The target is a carrier domain-containing protein from Yersiniaceae.

Target sequence: MALLSLDALTEIIRHYFISSDKSLPEAFNVDTDLFSSGLLDSLNTVEFVIYLEETLNKEIHIGDFSISAIKNINSVYDSYILEQAEG

Starting nanobody, numbered sequentially along the chain: QVQLVESGGGPVEAGGSLRLSCAASGRTALVLVLAWFRQAPGKEREFLSVLSIVEKTTSIADSVKGRFTMSRDPAKITVYLQMNGLKPEDTAVYYCAAGRPGIWSLTPDEEEYADWGQGTQVTVSS

Structure prediction before any mutation:
């Protein structure tokens, strides 16, 4: 399976929030803080992680789960696309 | 669960045009790939076109290339099939289908689609 690109991941995550009736910030990009922007909070973070598992076809273990790993799209990419692809 | 509703079918004379629409609702966050299929009476379902929201690309079957074009509404999960130069052989029920969770690239394989619309009838008279 080909490695998912950062652009593709960005579109997947954008699609998630738009489909969840969220308003994206005007400058939504790979560095946008998903928590301080209001897109993620304590109520919806687990749902987001489950969505990532389903959509990326990857296991994201709760024991290894870190808020910093999903702080922004770059962190998701580094933590779950690049790092896991090399294992 | 994703619900798909096709519209825009109907009778048309040979050489004419129709534009089909497919609107998705429900758990649309899981919908990353949408495709058009058709099934003529007594025949197996035929792949026509597929669009990936993620890759922002489309693919179209050779049998309809040059006559059919697939597109989407960027503001919502709605896809279209523009059909030009219609022939009696295009008479069929046209289906919209959404890819299974985890499918985000173009695929013609019917088994990769989990949610299907009820279909819209296109009848091309000679």
């Amino acid at each position: 399976m080909a490695l998912l690109s950062l652009d593709a991941l960005t579109e997947i995550i954008r699609h998630y929030f738009i489909s969840s009736d969220k308003s994206l910030p005007e400058a939504f990009n790979v560095d946008t803080d998903l928590f301080s922007s209001g897109l993620l909070d304590s109520l919806n973070t687990v749902e987001f992680v489950i969505y990532l598992e389903e959509t990326l076809n990857k296991e994201i273990h709760i024991g290894d789960f870190s808020i910093s790993a999903i702080k922004n799209i770059n962190s998701v990419y580094d933590s779950y696309i690049l790092e896991q692809a090399e294992g | 669960q994703v619900q798909l509703v096709e519209s825009g079918g109907g009778p048309v004379e040979a050489g004419g045009s129709l534009r089909l629409s497919c609107a998705a609702s429900g758990r649309t966050a899981l919908v990353l790939v949408l495709a058009w299929f058709r099934q003529a009476p007594g025949k197996e379902r035929e792949f026509l076109s597929v669009l990936s929201i993620v890759e922002k690309t489309t693919s179209i079957a050779d049998s309809v290339k040059g006559r059919f074009t697939m597109s989407r509404d960027p503001a919502k999960i709605t896809v279209y099939l523009q059909m030009n130069g219609l022939k009696p052989e295009d008479t069929a029920v046209y289906y919209c289908a959404a890819g299974r969770p985890g499918i985000w690239s173009l695929t013609p394989d019917e088994e990769e689609y989990a949610d299907w619309g009820q279909g819209t009838q296109v009848t091309v008279s000679s």

All structures and binding effects here are computed; none of these binders was made or tested.

## Candidate 1

What does K56→E in the binder's CDR2 do?

Prediction: It comes out behind the starting design. K56 lies against the target's E11 and forms a salt bridge with it. Glutamate puts a negative charge there instead, probably turning attraction into repulsion.

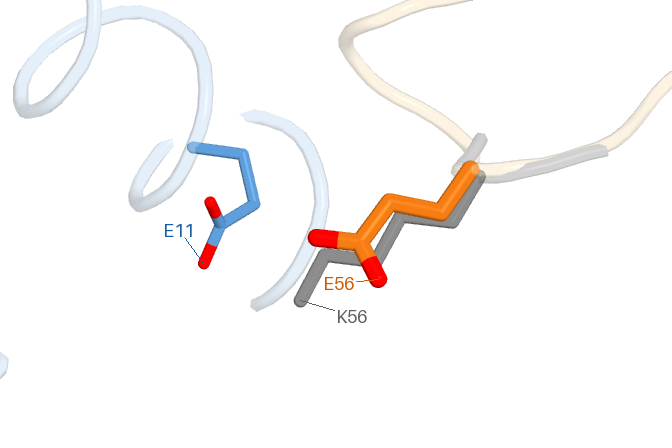
K56→E beside E11, with the old side chain gray, the new one orange and target residues blue. Only one of the repeated predictions is pictured each time, with dashes for its possible hydrogen bonds; a bond that most other predictions lack is treated as absent in the text.

## Candidate 2

How does V31→T in CDR1 fare?

Prediction: Binding is predicted to be weaker. Both residues hydrogen-bond to the target's H15 through their backbone, so the contacts leave the loss unexplained.

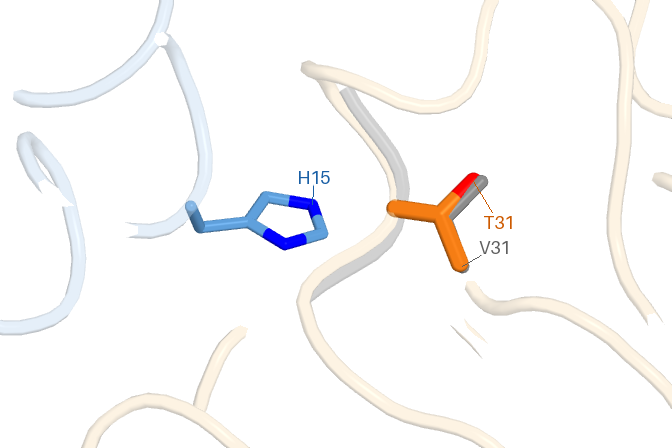
V31→T with the target's H15.

## Candidate 3

What follows from A29→I in CDR1?

Prediction: It is predicted to be very damaging. Alanine touches the target's Y16, and its backbone hydrogen-bonds to Y51. With isoleucine, no reliable binding arrangement emerges, perhaps because the branched side chain crowds these rings.

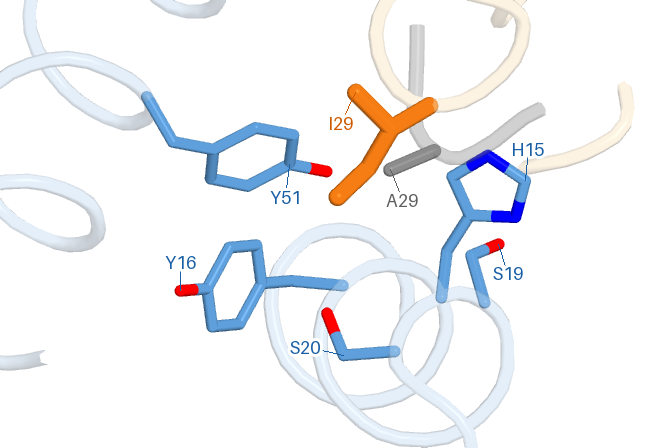
A29→I with the target's H15, Y16, S19, S20 and Y51.

## Candidate 4

How does L32→M in CDR1 affect binding?

Prediction: Predicted affinity is lower. Leucine rests against the target's H15, while methionine also reaches I12 and Y51. The wider reach does not pay off, possibly because a more flexible chain costs more to hold still.

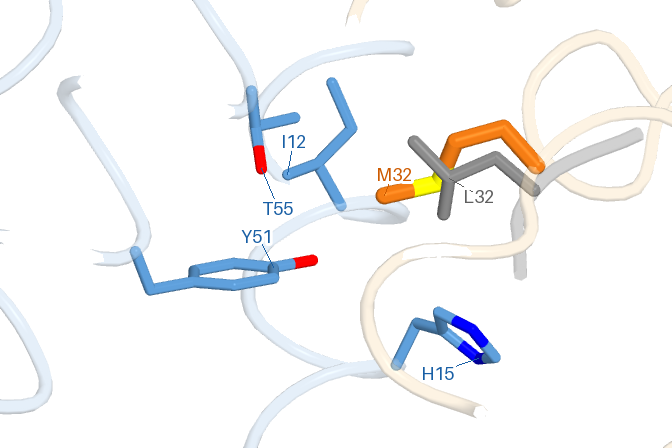
L32→M with the target's I12, H15, Y51 and T55.

## Candidate 5

What happens with V54→F in CDR2?

Prediction: It falls far behind in the prediction. Valine sits against A8 and I12 on a target helix. The phenylalanine variant cannot be placed with confidence, suggesting too little room for a ring.

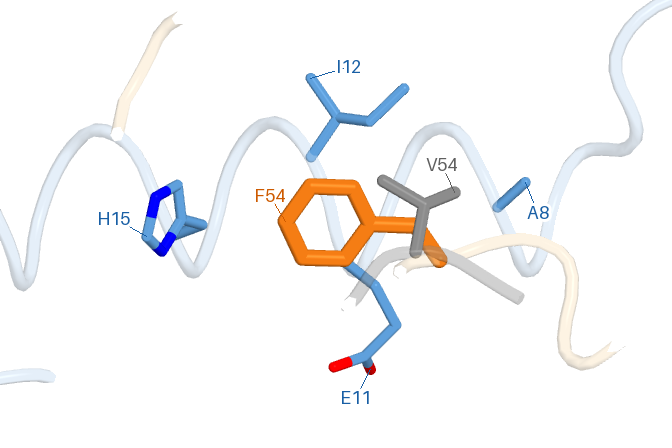
V54→F with the target's A8, E11, I12 and H15.

## Candidate 6

What is the effect of L32→T?

Prediction: It is predicted to destabilize the complex. Leucine's contact with the target's H15 gives way to an uncertain binding arrangement. Threonine may be too short and polar to cover that surface.

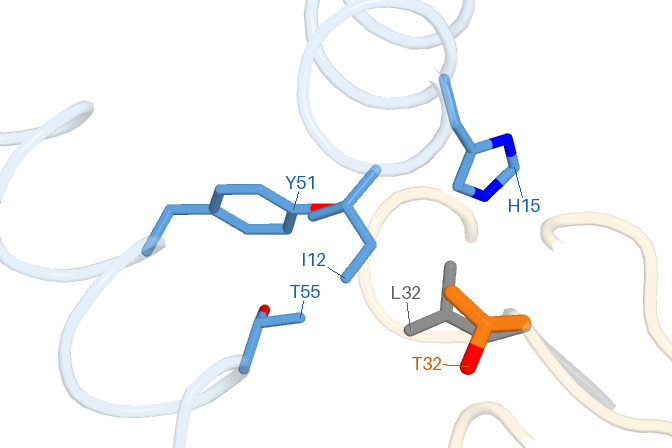
L32→T with the target's I12, H15, Y51 and T55.

## Candidate 7

Where does A29→K leave the design?

Prediction: It comes out behind. Lysine keeps alanine's contacts with the target's Y16 and Y51. It adds hydrogen bonds to H15 and S20, a salt bridge with E47, and contact with S19, S20 and Y51. These gains do not explain the loss, though fitting in a long side chain may be costly.

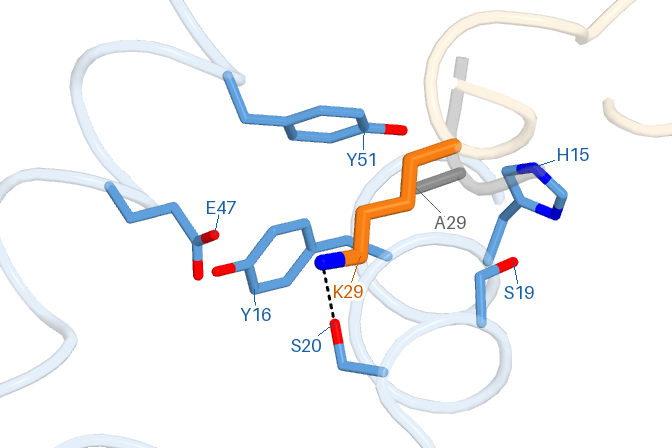
A29→K with the target's H15, Y16, S19, S20, E47 and Y51.

## Candidate 8

How does V54→P compare?

Prediction: It comes out ahead and becomes the best design so far. Proline keeps valine's contacts with the target's A8 and I12, while the binder's L32 now also meets I12 and T55. The compact ring may stiffen CDR2 and help seat neighboring CDR1.

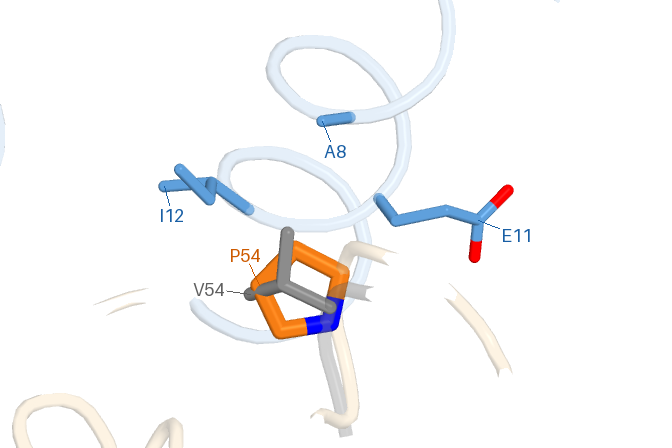
V54→P with the target's A8, E11 and I12.

## Candidate 9

With P54 in place, what does L32→I do?

Prediction: Predicted binding is weaker. Of leucine's target contacts, I12, H15 and T55, isoleucine keeps only T55, although the binder's A29 gains a backbone hydrogen bond to H15. The two side chains are isomers, so shape probably matters here.

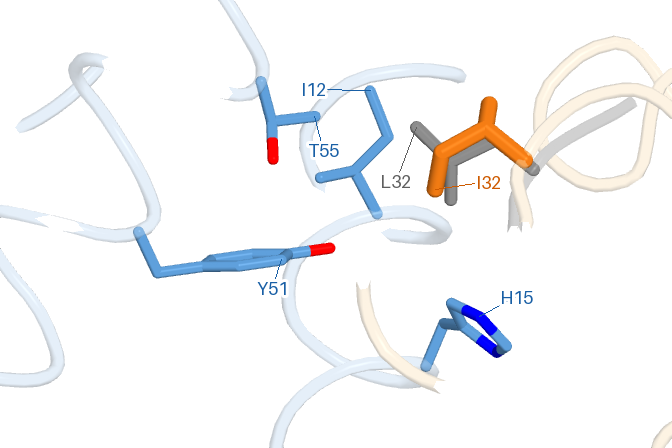
L32→I with the target's I12, H15, Y51 and T55.

## Candidate 10

What comes of G99→A in CDR3?

Prediction: It is predicted to be advantageous, and A99 joins P54 in the best design so far. Neither glycine nor alanine touches the target consistently. Alanine allows fewer backbone shapes and may steady the loop, but the contacts offer no explanation.

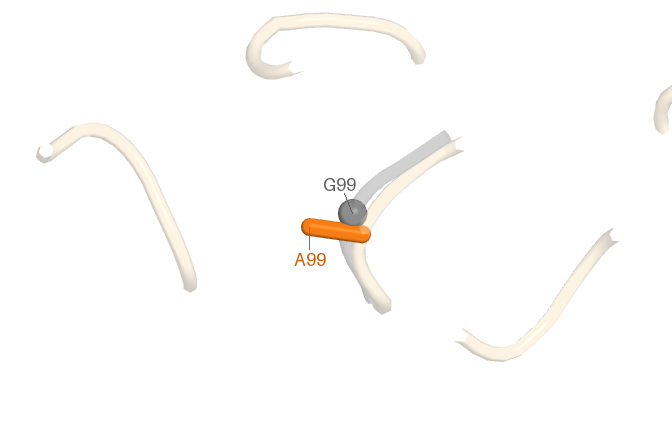
G99→A, with no target residue near enough to draw.

## Candidate 11

How does the design respond to L32→S?

Prediction: Predicted affinity is much lower. Leucine spans the target's I12, H15 and T55, whereas serine yields no dependable model of the complex. A small polar side chain probably leaves this patch uncovered.

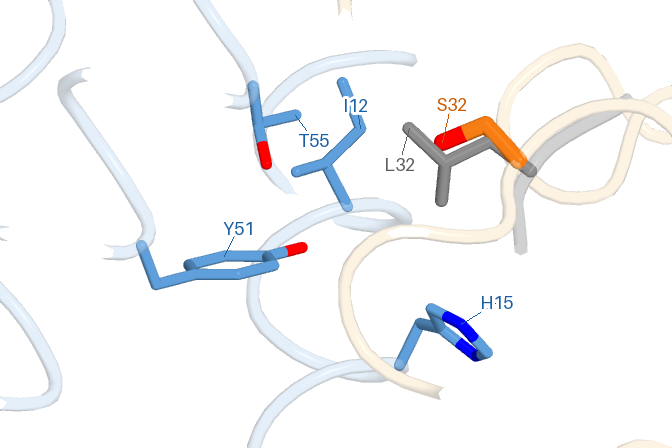
L32→S with the target's I12, H15, Y51 and T55.

## Candidate 12

What does R27→F in CDR1 bring?

Prediction: It is predicted to strongly destabilize the complex. Arginine forms a salt bridge with the target's E54, while phenylalanine finds no lasting partner. The binder's L32 also loses I12, and its G102 loses a hydrogen bond to N57, suggesting a disturbance beyond the mutated site.

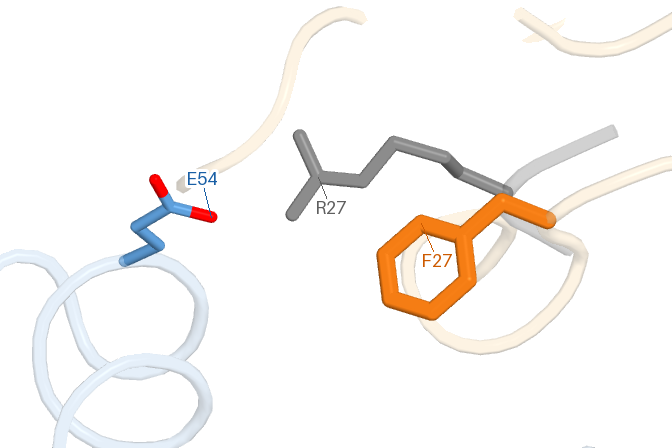
R27→F with the target's E54.

## Candidate 13

What happens with P54→M?

Prediction: Binding is predicted to be far weaker. Proline nestles against the target's A8 and I12, but with methionine the binder's placement becomes uncertain. As with phenylalanine, the side chain may be too large.

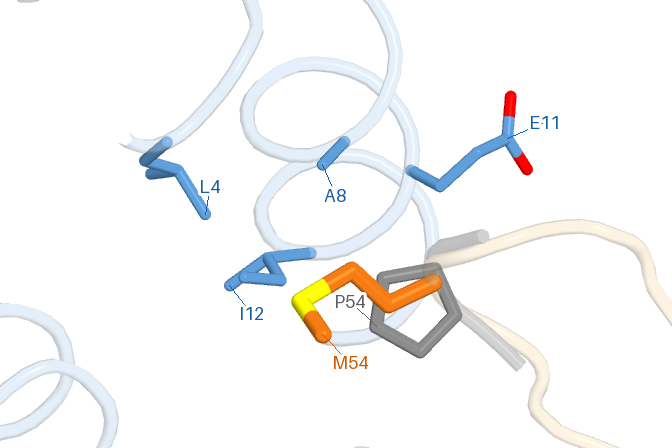
P54→M with the target's L4, A8, E11 and I12.

## Candidate 14

How does V31→T fare alongside P54 and A99?

Prediction: It again comes out behind. Its backbone hydrogen bond to the target's H15 persists, and the binder's A29 gains one too. The contacts give no reason for the loss; valine's nonpolar side chain may support the loop itself.

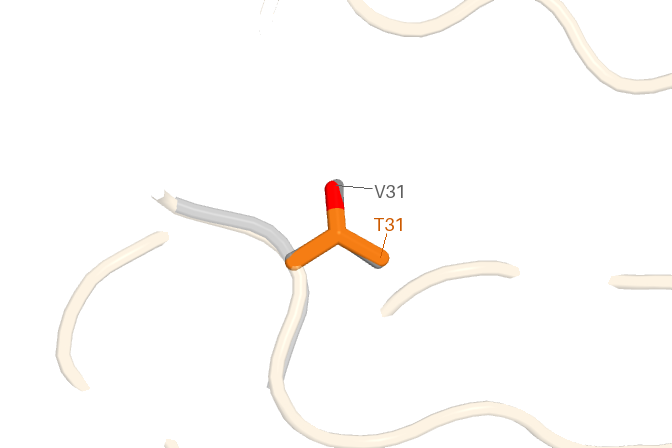
V31→T, with no target residue near enough to draw.

## Candidate 15

What is the effect of A29→N?

Prediction: Predicted affinity is lower. Alanine now touches both Y16 and Y51 of the target. Asparagine keeps the contact and backbone hydrogen bond with Y51 but loses Y16. All three larger replacements fare worse, suggesting that a small side chain fits best.

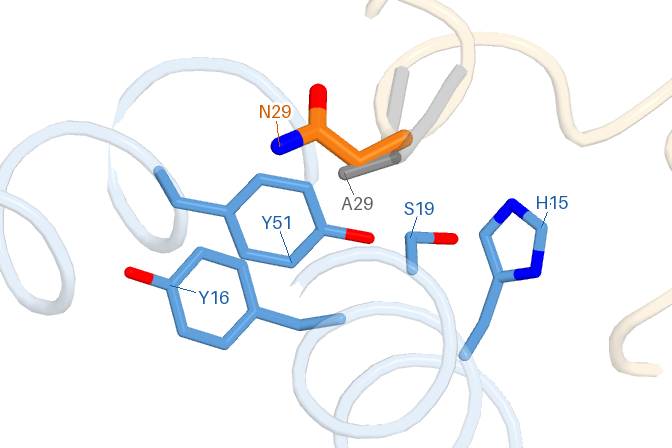
A29→N with the target's H15, Y16, S19 and Y51.

## Candidate 16

What follows from G102→F in CDR3?

Prediction: It is predicted to be highly damaging. Glycine's backbone hydrogen-bonds to the target's E54 backbone and to N57. Phenylalanine trades these bonds for contact with Y51, E54 and T55. The binder's K56 switches its salt bridge from E11 to D7, and its I53 meets H15, suggesting that the ring shifts the whole binder.

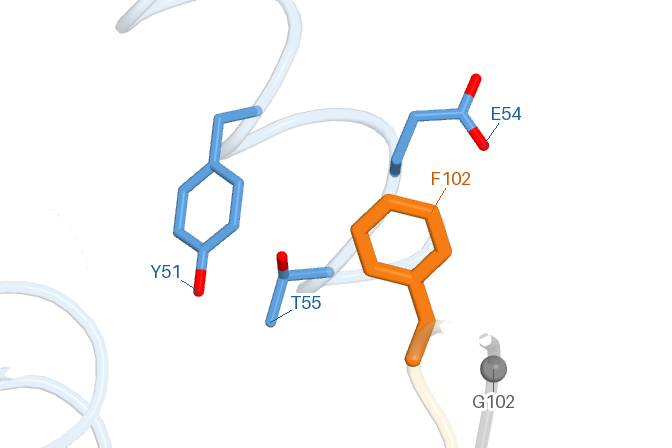
G102→F with the target's Y51, E54 and T55, the old binder overlaid on the new pose.

## Candidate 17

How does R27→K compare?

Prediction: It is predicted to be tolerated, coming out about level, and R27 is kept. Lysine loses the salt bridge with the target's E54 and makes no consistent contact. That bridge therefore seems dispensable, and the phenylalanine result may instead reflect lost positive charge or an ill-suited ring.

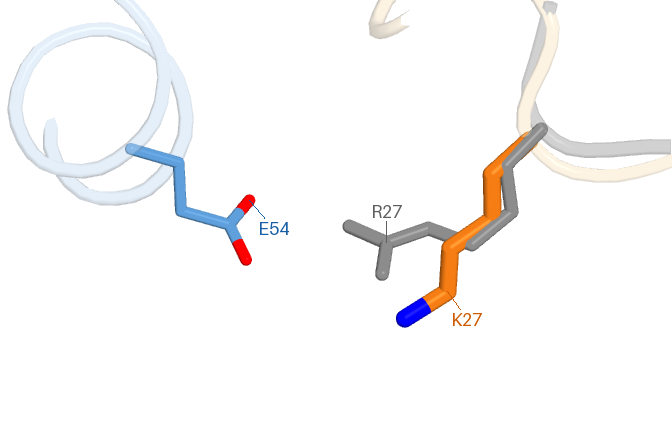
R27→K with the target's E54.

## Candidate 18

What does G102→L do?

Prediction: It lands far behind in the prediction. Leucine only grazes the target's E54 and T55, and glycine's hydrogen bonds disappear. The binder's L32 loses I12 and T55, and its W104 loses M1. New binder contacts, T28 with S19, I53 with H15 and R72 with E11, do not compensate. A bulky side chain probably blocks the close backbone approach that glycine allows.

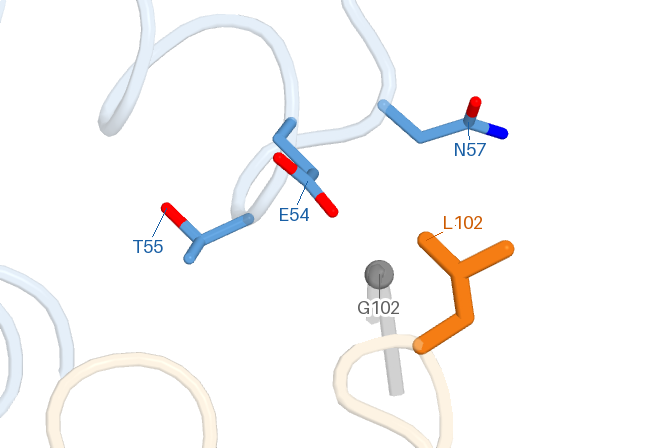
G102→L with the target's E54, T55 and N57.

## What the predictions favor

The best design overall carries V54→P/G99→A. Its predicted binding is much stronger than that of the starting nanobody, and its modelled interface is moderately confident.

Final sequence: QVQLVESGGGPVEAGGSLRLSCAASGRTALVLVLAWFRQAPGKEREFLSVLSIPEKTTSIADSVKGRFTMSRDPAKITVYLQMNGLKPEDTAVYYCAAARPGIWSLTPDEEEYADWGQGTQVTVSS

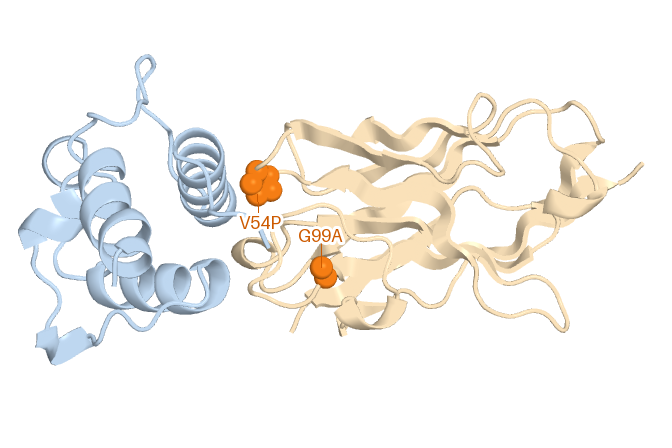
The final complex, with the target pale blue, the binder pale orange and the side chains at P54 and A99 as orange spheres.

The predictions favor a close fit to the target's helices, led by CDR1. The target's H15 hydrogen-bonds with the backbones of binder T28 and V31 and touches L32 and framework I77. Binder position 29 favors small alanine against Y16 and Y51, position 31 valine over threonine, and position 32 leucine across I12, H15 and T55. Arginine and lysine serve about equally at 27, near the target's E54.

In CDR2, compact proline at 54 suits the target's A8 and I12, and a positive side chain at 56 suits E11. In CDR3, alanine is favored over glycine at 99, while glycine at 102 lets the backbone reach the target's E54 and N57. The binder's L30, against Y51 and E54, and W104, against M1 and L4, complete the interface but were not varied.

The predictions argue against bulk at binder positions 29, 54 and 102, small polar residues at 32, phenylalanine at 27 and negative charge at 56. Extra contacts alone do not make a design better.